# Editing a minibinder against a PepSY-like domain protein

The starting design was a 66-residue minibinder, two helices joined by a short loop, modelled against a beta-lactamase-inhibitor-like PepSY-like domain-containing protein. All structures and binding changes described here were predicted by computer, not measured in the lab.

Target sequence: MKRSVLFFLLLISFSGYSQTTINNYKYVLVPEKFSFLKEVNQYGLNTLTKALLEEKGFTVYFDNTQLPAEIATNKCRALNFELLQRKSMFTTNLTLLLKDCQGNVIFKGKEGKSREKEFETSYNEALREAFKSLNEVQYVYSEIPAPPAVATPVAVPATAAVNEPVSSTATAVPAAQVTGTLYAQPTANGYQLIDTAPKIVLTLLKTSVPDYFIAGNGAAQGIVLKKNENWFFEYYQNDKLVSEKLAIKF

Starting design: DIIEYLIVKQHEEQEALKKRYQELVNGDGVTDKEVKELYKEYEQESDKKRVEFVKKIGEALKLLNQ

The binder lay across two regions of the target. Near its connecting loop, R20, Y21, L24, E41 and Y42 surrounded target M89, while L38 rested on target K87 and S88, E45 on target F90, and E23 on target F119. Toward its termini, it covered a set of target strands and an adjoining loop. There, I3 and I7 met target I214, E4 hydrogen-bonded to target S208, and F53, V54 and L61 lay against target I223, Y236 and Q221, respectively.

Each step applied a group of binder edits to the running best, initially the starting design.

## 1. L17F and N26Y

Edited by L17F and N26Y, the binder was predicted to bind the target less strongly. Both positions lay in helix 1. L17 had only grazed target M89, and the larger F17 packed against it. N26 had made a backbone hydrogen bond to target K38, whereas Y26 kept only a marginal contact.

Elsewhere, L38 reached target M89, I57 met target I223, and R50 formed a salt bridge with target E234. The lost hydrogen bond may have outweighed these gains, but the contacts did not clearly explain the decline. Neither edit was kept.

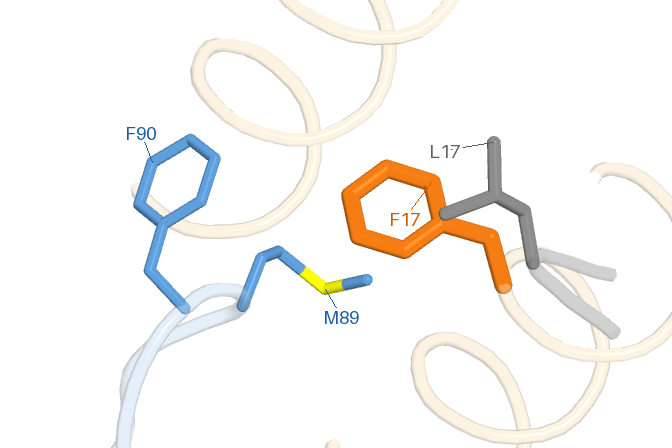
L17F beside target M89 and F90, with the old side chain in gray, the new one in orange and target residues in blue. Only one of the repeated predictions is pictured each time, with dashes for its possible hydrogen bonds; the text goes by what most predictions agree on, which may be fewer bonds.

## 2. Q14A and L38F

With Q14A and L38F, binding was expected to be far poorer. Q14, in helix 1, had no stable target contact, while L38, in helix 2, had rested against target K87 and S88. The variant could not be placed reliably on the target, so its contacts were unknown. A rigid aromatic ring may have fitted that target loop less well than leucine, although Q14A could also have contributed. The starting design remained the running best.

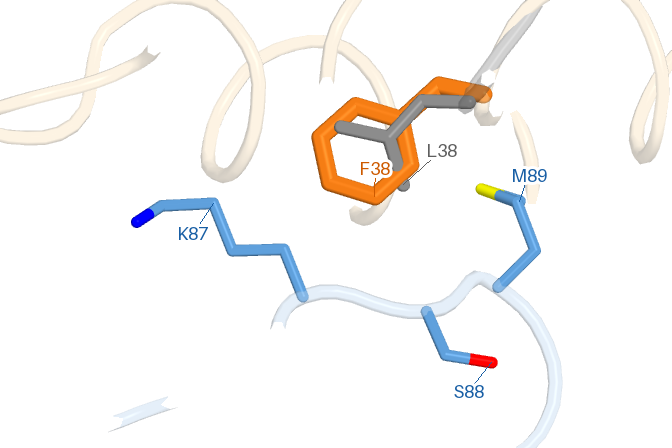
L38F overlaid on the earlier design's pose, with target K87, S88 and M89.

## 3. L38Y, D47E and L61H

The variant carrying L38Y, D47E and L61H bound far worse in the prediction. All three edits fell in helix 2, where L38 had contacted target K87 and S88, L61 had contacted target Q221, and D47 had no steady partner. No dependable binding pose emerged. This second loss with a ring at position 38 was consistent with limited room there, though the polar histidine at 61 was another plausible cause. The edits were discarded.

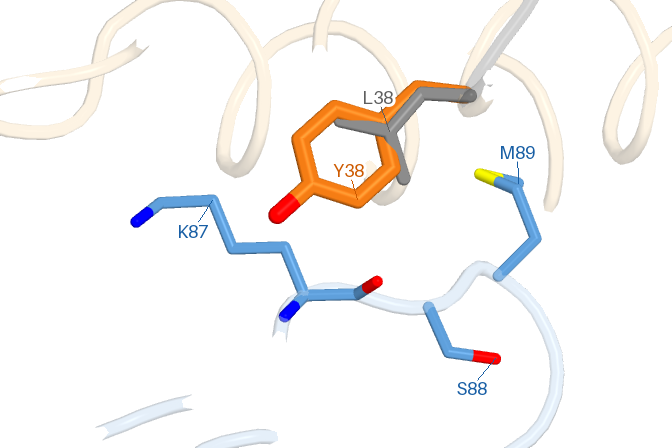
L38Y superimposed on the earlier design's pose, next to target K87, S88 and M89.

## 4. L24P, F53L and K55A

Together, L24P, F53L and K55A produced weaker predicted binding. L24 had packed against target M89, F53 against target I223, and K55 against target Y236, so the edits touched both regions of the interface. The variant's position on the target was uncertain. Proline lacks a backbone amide hydrogen and may have distorted the end of helix 1, while the two smaller side chains in helix 2 probably covered less of the target strands. None was carried forward.

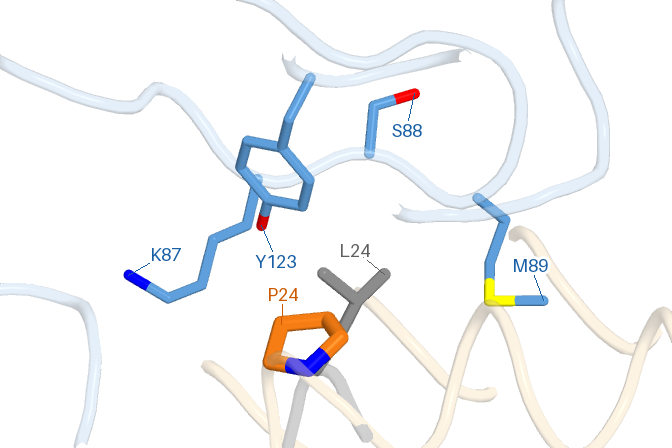
L24P laid onto the earlier design's pose, with target K87, S88, M89 and Y123.

## 5. Y21H, R50A and V54Q

After Y21H, R50A and V54Q, the binder showed a loss in predicted affinity relative to the running best. Y21 had lain against target M89, and V54 had sat among target E234, Y235, Y236 and L241. R50 had contacted target K227 despite their shared positive charge.

The new complex was too uncertain for contacts to be assigned. Any relief of charge repulsion may have been outweighed by lost packing, or by the cost of placing more polar side chains against nonpolar surfaces. The running best was unchanged.

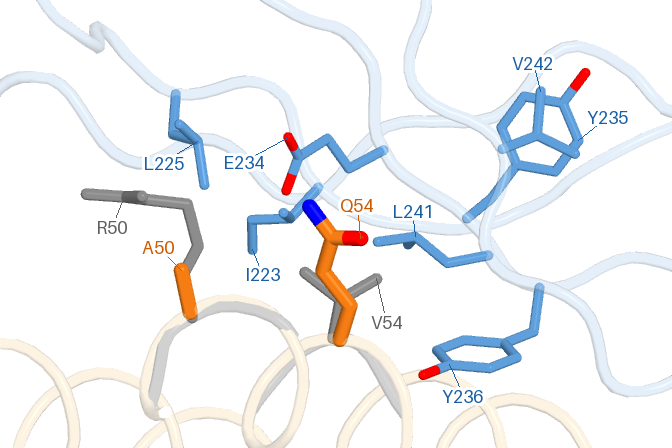
V54Q and R50A overlaid on the earlier design's pose, with target I223, L225, E234, Y235, Y236 and L241.

## 6. E45K, K55V and N65K

Once edited by E45K, K55V and N65K, the binder was predicted to hold the target less strongly. Along helix 2, E45 had packed against target F90, K55 had leaned on target Y236, and N65 had hydrogen-bonded to target Q221. Modelling gave no trustworthy arrangement for the variant. The lysines may have failed to reproduce the original contacts, and valine is both shorter than lysine and less favorable in a helix. These effects could not be separated, and the edits were dropped.

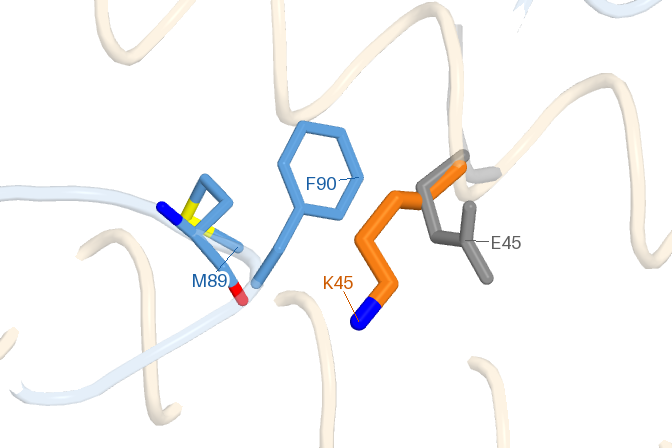
E45K placed on the earlier design's pose, beside target M89 and F90.

## 7. E23D and L61I

When E23D and L61I were made, the expected binding was far poorer. E23, in helix 1, had rested on target F119, and L61, in helix 2, on target Q221. Although both edits were chemically conservative, the variant had no reliable pose. Aspartate has one fewer methylene to lay against a ring, isoleucine branches closer to the backbone, and both favor helices less than the residues they replaced. Either might have loosened the fit, and neither was retained.

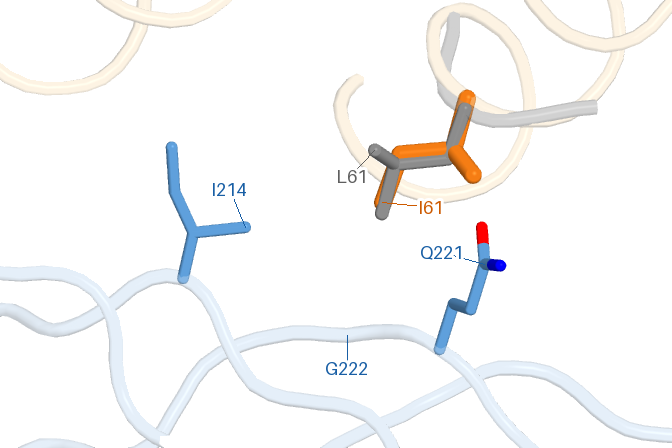
L61I superimposed on the earlier design's pose, with target I214, Q221 and G222.

## 8. Q10H, G58N and L61F

The variant with Q10H, G58N and L61F was predicted to bind better. Neither Q10 in helix 1 nor G58 in helix 2 had held a steady contact, but H10 now packed against target Y212 and N58 against target Y236. Where L61 had reached only target Q221, F61 also covered target I214 and G222. Glycine leaves the strand backbone exposed, which may suit a flat ring.

In addition, I57 met target I223, and R50 and K62 formed salt bridges with target E234 and D239, respectively. Broader coverage of the strands probably explained the gain, though no single edit could be credited. This variant became the running best.

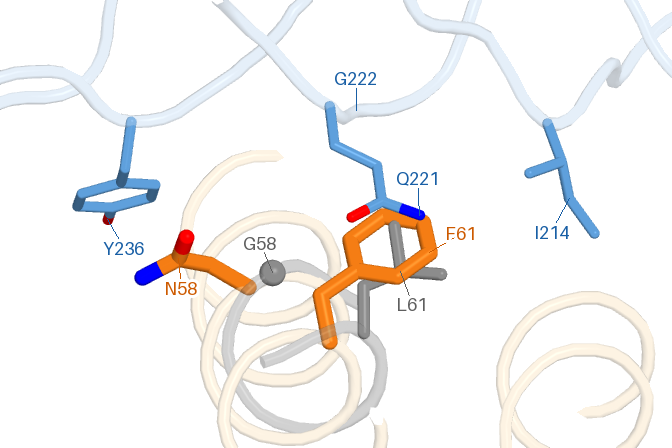
L61F and G58N with target I214, Q221, G222 and Y236.

## 9. E4W and K48R

E4W and K48R produced much weaker computed binding than the new running best. E4, near the start of helix 1, had packed against target T207 and S208 and hydrogen-bonded to both the backbone and side chain of that serine. K48, in helix 2, had no lasting contact. The variant could not be positioned with confidence. Tryptophan cannot accept hydrogen bonds as a carboxylate does, which made E4W the likelier cause. Both edits were set aside.

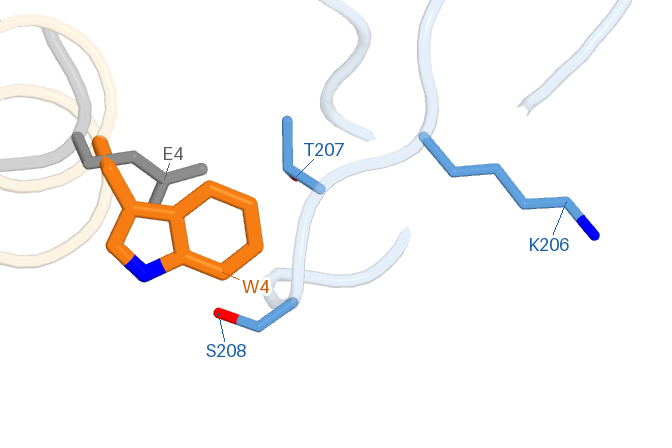
E4W beside target K206, T207 and S208.

## 10. E4F, E41Y and F61H

After E4F, E41Y and F61H, predicted affinity fell far below that of the running best. E4 had hydrogen-bonded to target S208. E41, in helix 2, had bonded to the backbone of target M89 while packing against it and target F90, and F61 had covered target I214, Q221 and G222.

No credible pose was obtained. The loss may have reflected the removal of two carboxylates that engaged target loop backbone, the smaller and more polar ring at 61, or both. The edits were not kept.

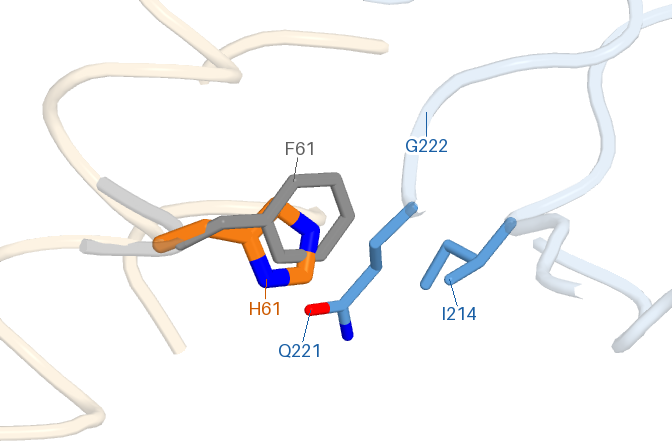
F61H laid onto the earlier design's pose, with target I214, Q221 and G222.

## 11. E4I, L24M and F61Y

Edited by E4I, L24M and F61Y, the binder was predicted to bind far less strongly. I4 still touched target T207 but lost the hydrogen bonds to target S208. M24 only brushed target S88 and M89, where L24 had packed against the methionine. Y61 kept target Q221 and G222 but lost target I214, perhaps to accommodate its hydroxyl.

Elsewhere, I7 traded target T207 for target I214 and I223, L17 gained target F90, and R20 lost its hydrogen bonds to the backbone of target S88 and T91. The new packing apparently did not offset losses in both regions, and the running best stood.

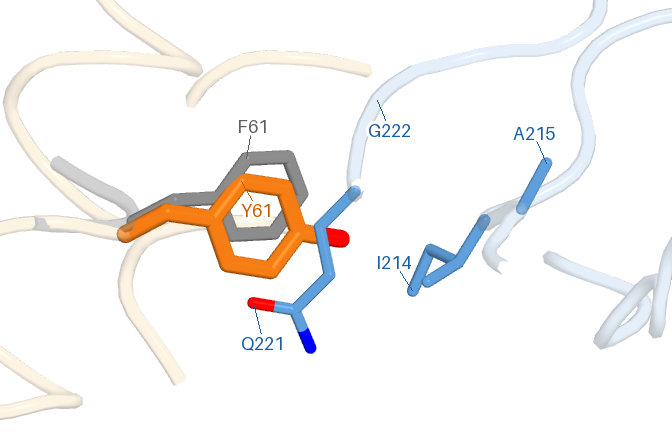
F61Y with target I214, A215, Q221 and G222.

## 12. E23M, Y42N and Q44S

With E23M, Y42N and Q44S, binding was expected to be comparable to the running best. M23 kept the contact with target F119 and added target Y123, as suits a flexible nonpolar side chain near aromatic rings. In helix 2, N42 still packed against target M89, and S44, like Q44, only skimmed the target around V166.

E34 gained packing with target K87 and L38 with target M89, while L24 lost its contact with that methionine. These changes may have cancelled out. The edits were not carried forward.

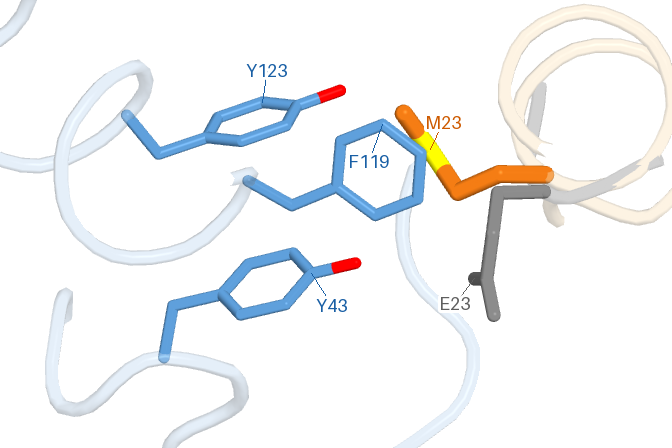
E23M near target Y43, F119 and Y123.

## 13. E4Y, E23R and F61Y

The variant bearing E4Y, E23R and F61Y bound far worse in the prediction. The edits replaced the carboxylate that engaged target S208, reversed the charge beside target F119, and added a hydroxyl to the ring over target I214, Q221 and G222. The resulting pose was unresolved. Tryptophan, phenylalanine, isoleucine and tyrosine at position 4 had each now accompanied a large loss, suggesting that the glutamate's hydrogen bonds mattered, although it was never changed alone. The variant was discarded.

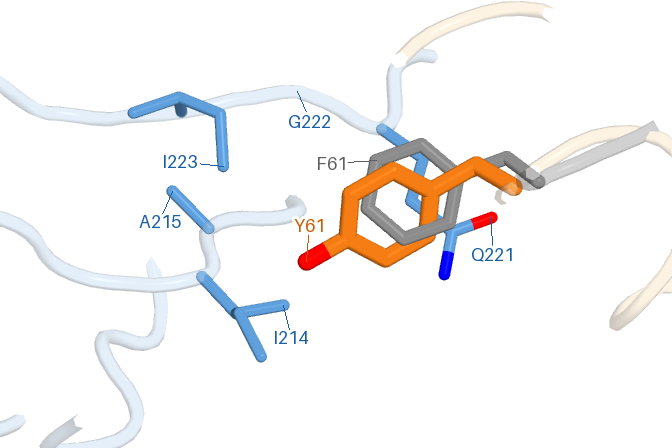
F61Y overlaid on the earlier design's pose, with target I214, A215, Q221, G222 and I223.

## 14. D28L and G29V

D28L and G29V produced tighter predicted binding. Both lay in the binder's connecting loop. D28 had formed a salt bridge with target K33, G29 had no steady partner, and neither new residue made a stable target contact.

The binder shifted, however: K18 met target F90, V25 met target M89, and D32 hydrogen-bonded to target Y43. R20 lost its packing against target M89 and its bonds to the backbone of target S88 and M89. Replacing a flexible glycine may have reshaped the loop, but direct contacts did not explain the gain. This variant became the running best.

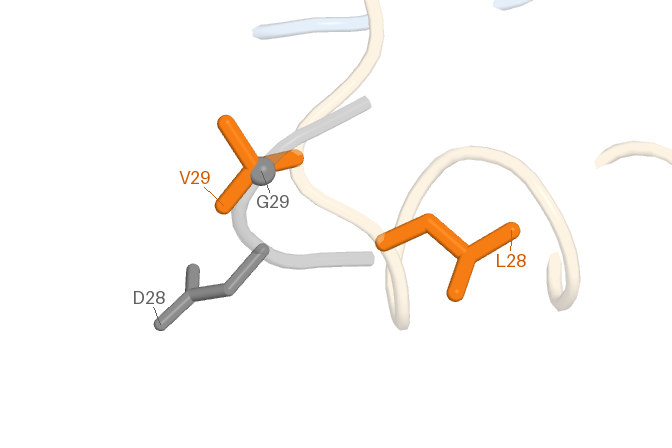
D28L and G29V with the old binder laid onto the new pose and no target residue close enough to be drawn.

## 15. Y21F, N26D and V35K

After Y21F, N26D and V35K, the binder showed a gain in predicted affinity over the running best. F21 kept the helix 1 contact with target M89, so the hydroxyl appeared dispensable. N26 had only grazed target K87, whereas D26 made a backbone hydrogen bond to target K38, perhaps helped by their opposite charges. In helix 2, V35 had packed against target M89, but K35 had no steady contact.

The pose shifted again. The contacts gained by K18, V25 and D32 in step 14 disappeared, L17 met target F90, and R20 recovered its packing and hydrogen bond with target M89. The improvement may have come from this reseating as a whole. All three edits were kept.

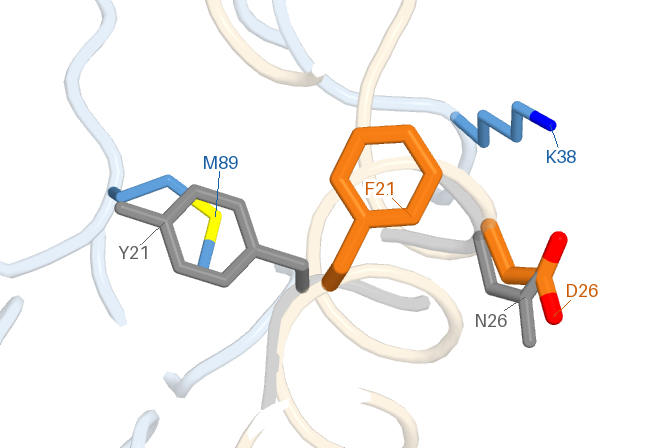
Y21F and N26D with target K38 and M89, the old binder laid onto the new pose.

## The final design

The best design overall came from step 15 and carried Q10H, Y21F, N26D, D28L, G29V, V35K, G58N and L61F. It was predicted to bind far better than the start, with a confidently modelled interface.

Final design: DIIEYLIVKHHEEQEALKKRFQELVDGLVVTDKEKKELYKEYEQESDKKRVEFVKKINEAFKLLNQ

Its connecting loop now lay against the target. L28 packed against target K87, and V29 against target F36, L37 and K38. The backbone of V29 hydrogen-bonded to target F36 and K87, and that of the nearby G27 to target Q42.

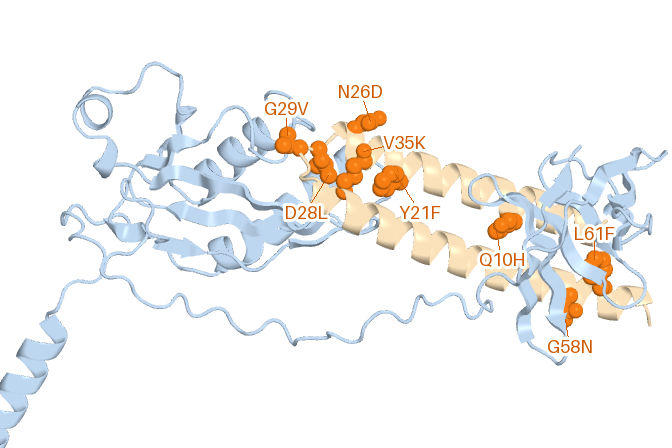
The whole final complex, with the target in pale blue, the binder in pale orange and side chains that differ from the start as orange spheres.

## What the predictions favor

Because edits always came in groups, preferences at individual positions remain inferences. Over the target strands, the predictions favor broad, mostly nonpolar coverage by binder I3, I7, F53, V54 and I57, with phenylalanine at 61 spanning target I214, Q221 and G222. H10 and N58 extend that surface to target Y212 and Y236, and R50 and K62 pair with target E234 and D239. At the adjoining loop, they favor glutamate at 4 to accept hydrogen bonds from target S208.

Around target M89, they favor a hydrophobic collar of binder F21, L24 and L38, with R20 and E41 hydrogen-bonding to the target backbone. Nonpolar residues at 28 and 29 suited the neighboring target loops in the final pose, alongside D26 and K35. Positions 23, 42 and 44 tolerated methionine, asparagine and serine together.

The predictions argue against aromatic or aliphatic replacements for E4, rings at 38, and histidine, isoleucine or tyrosine at 61, all of which accompanied large losses. With less evidence, they also disfavor proline or methionine at 24, aspartate or arginine at 23, glutamine at 54, and shorter side chains at 53 and 55.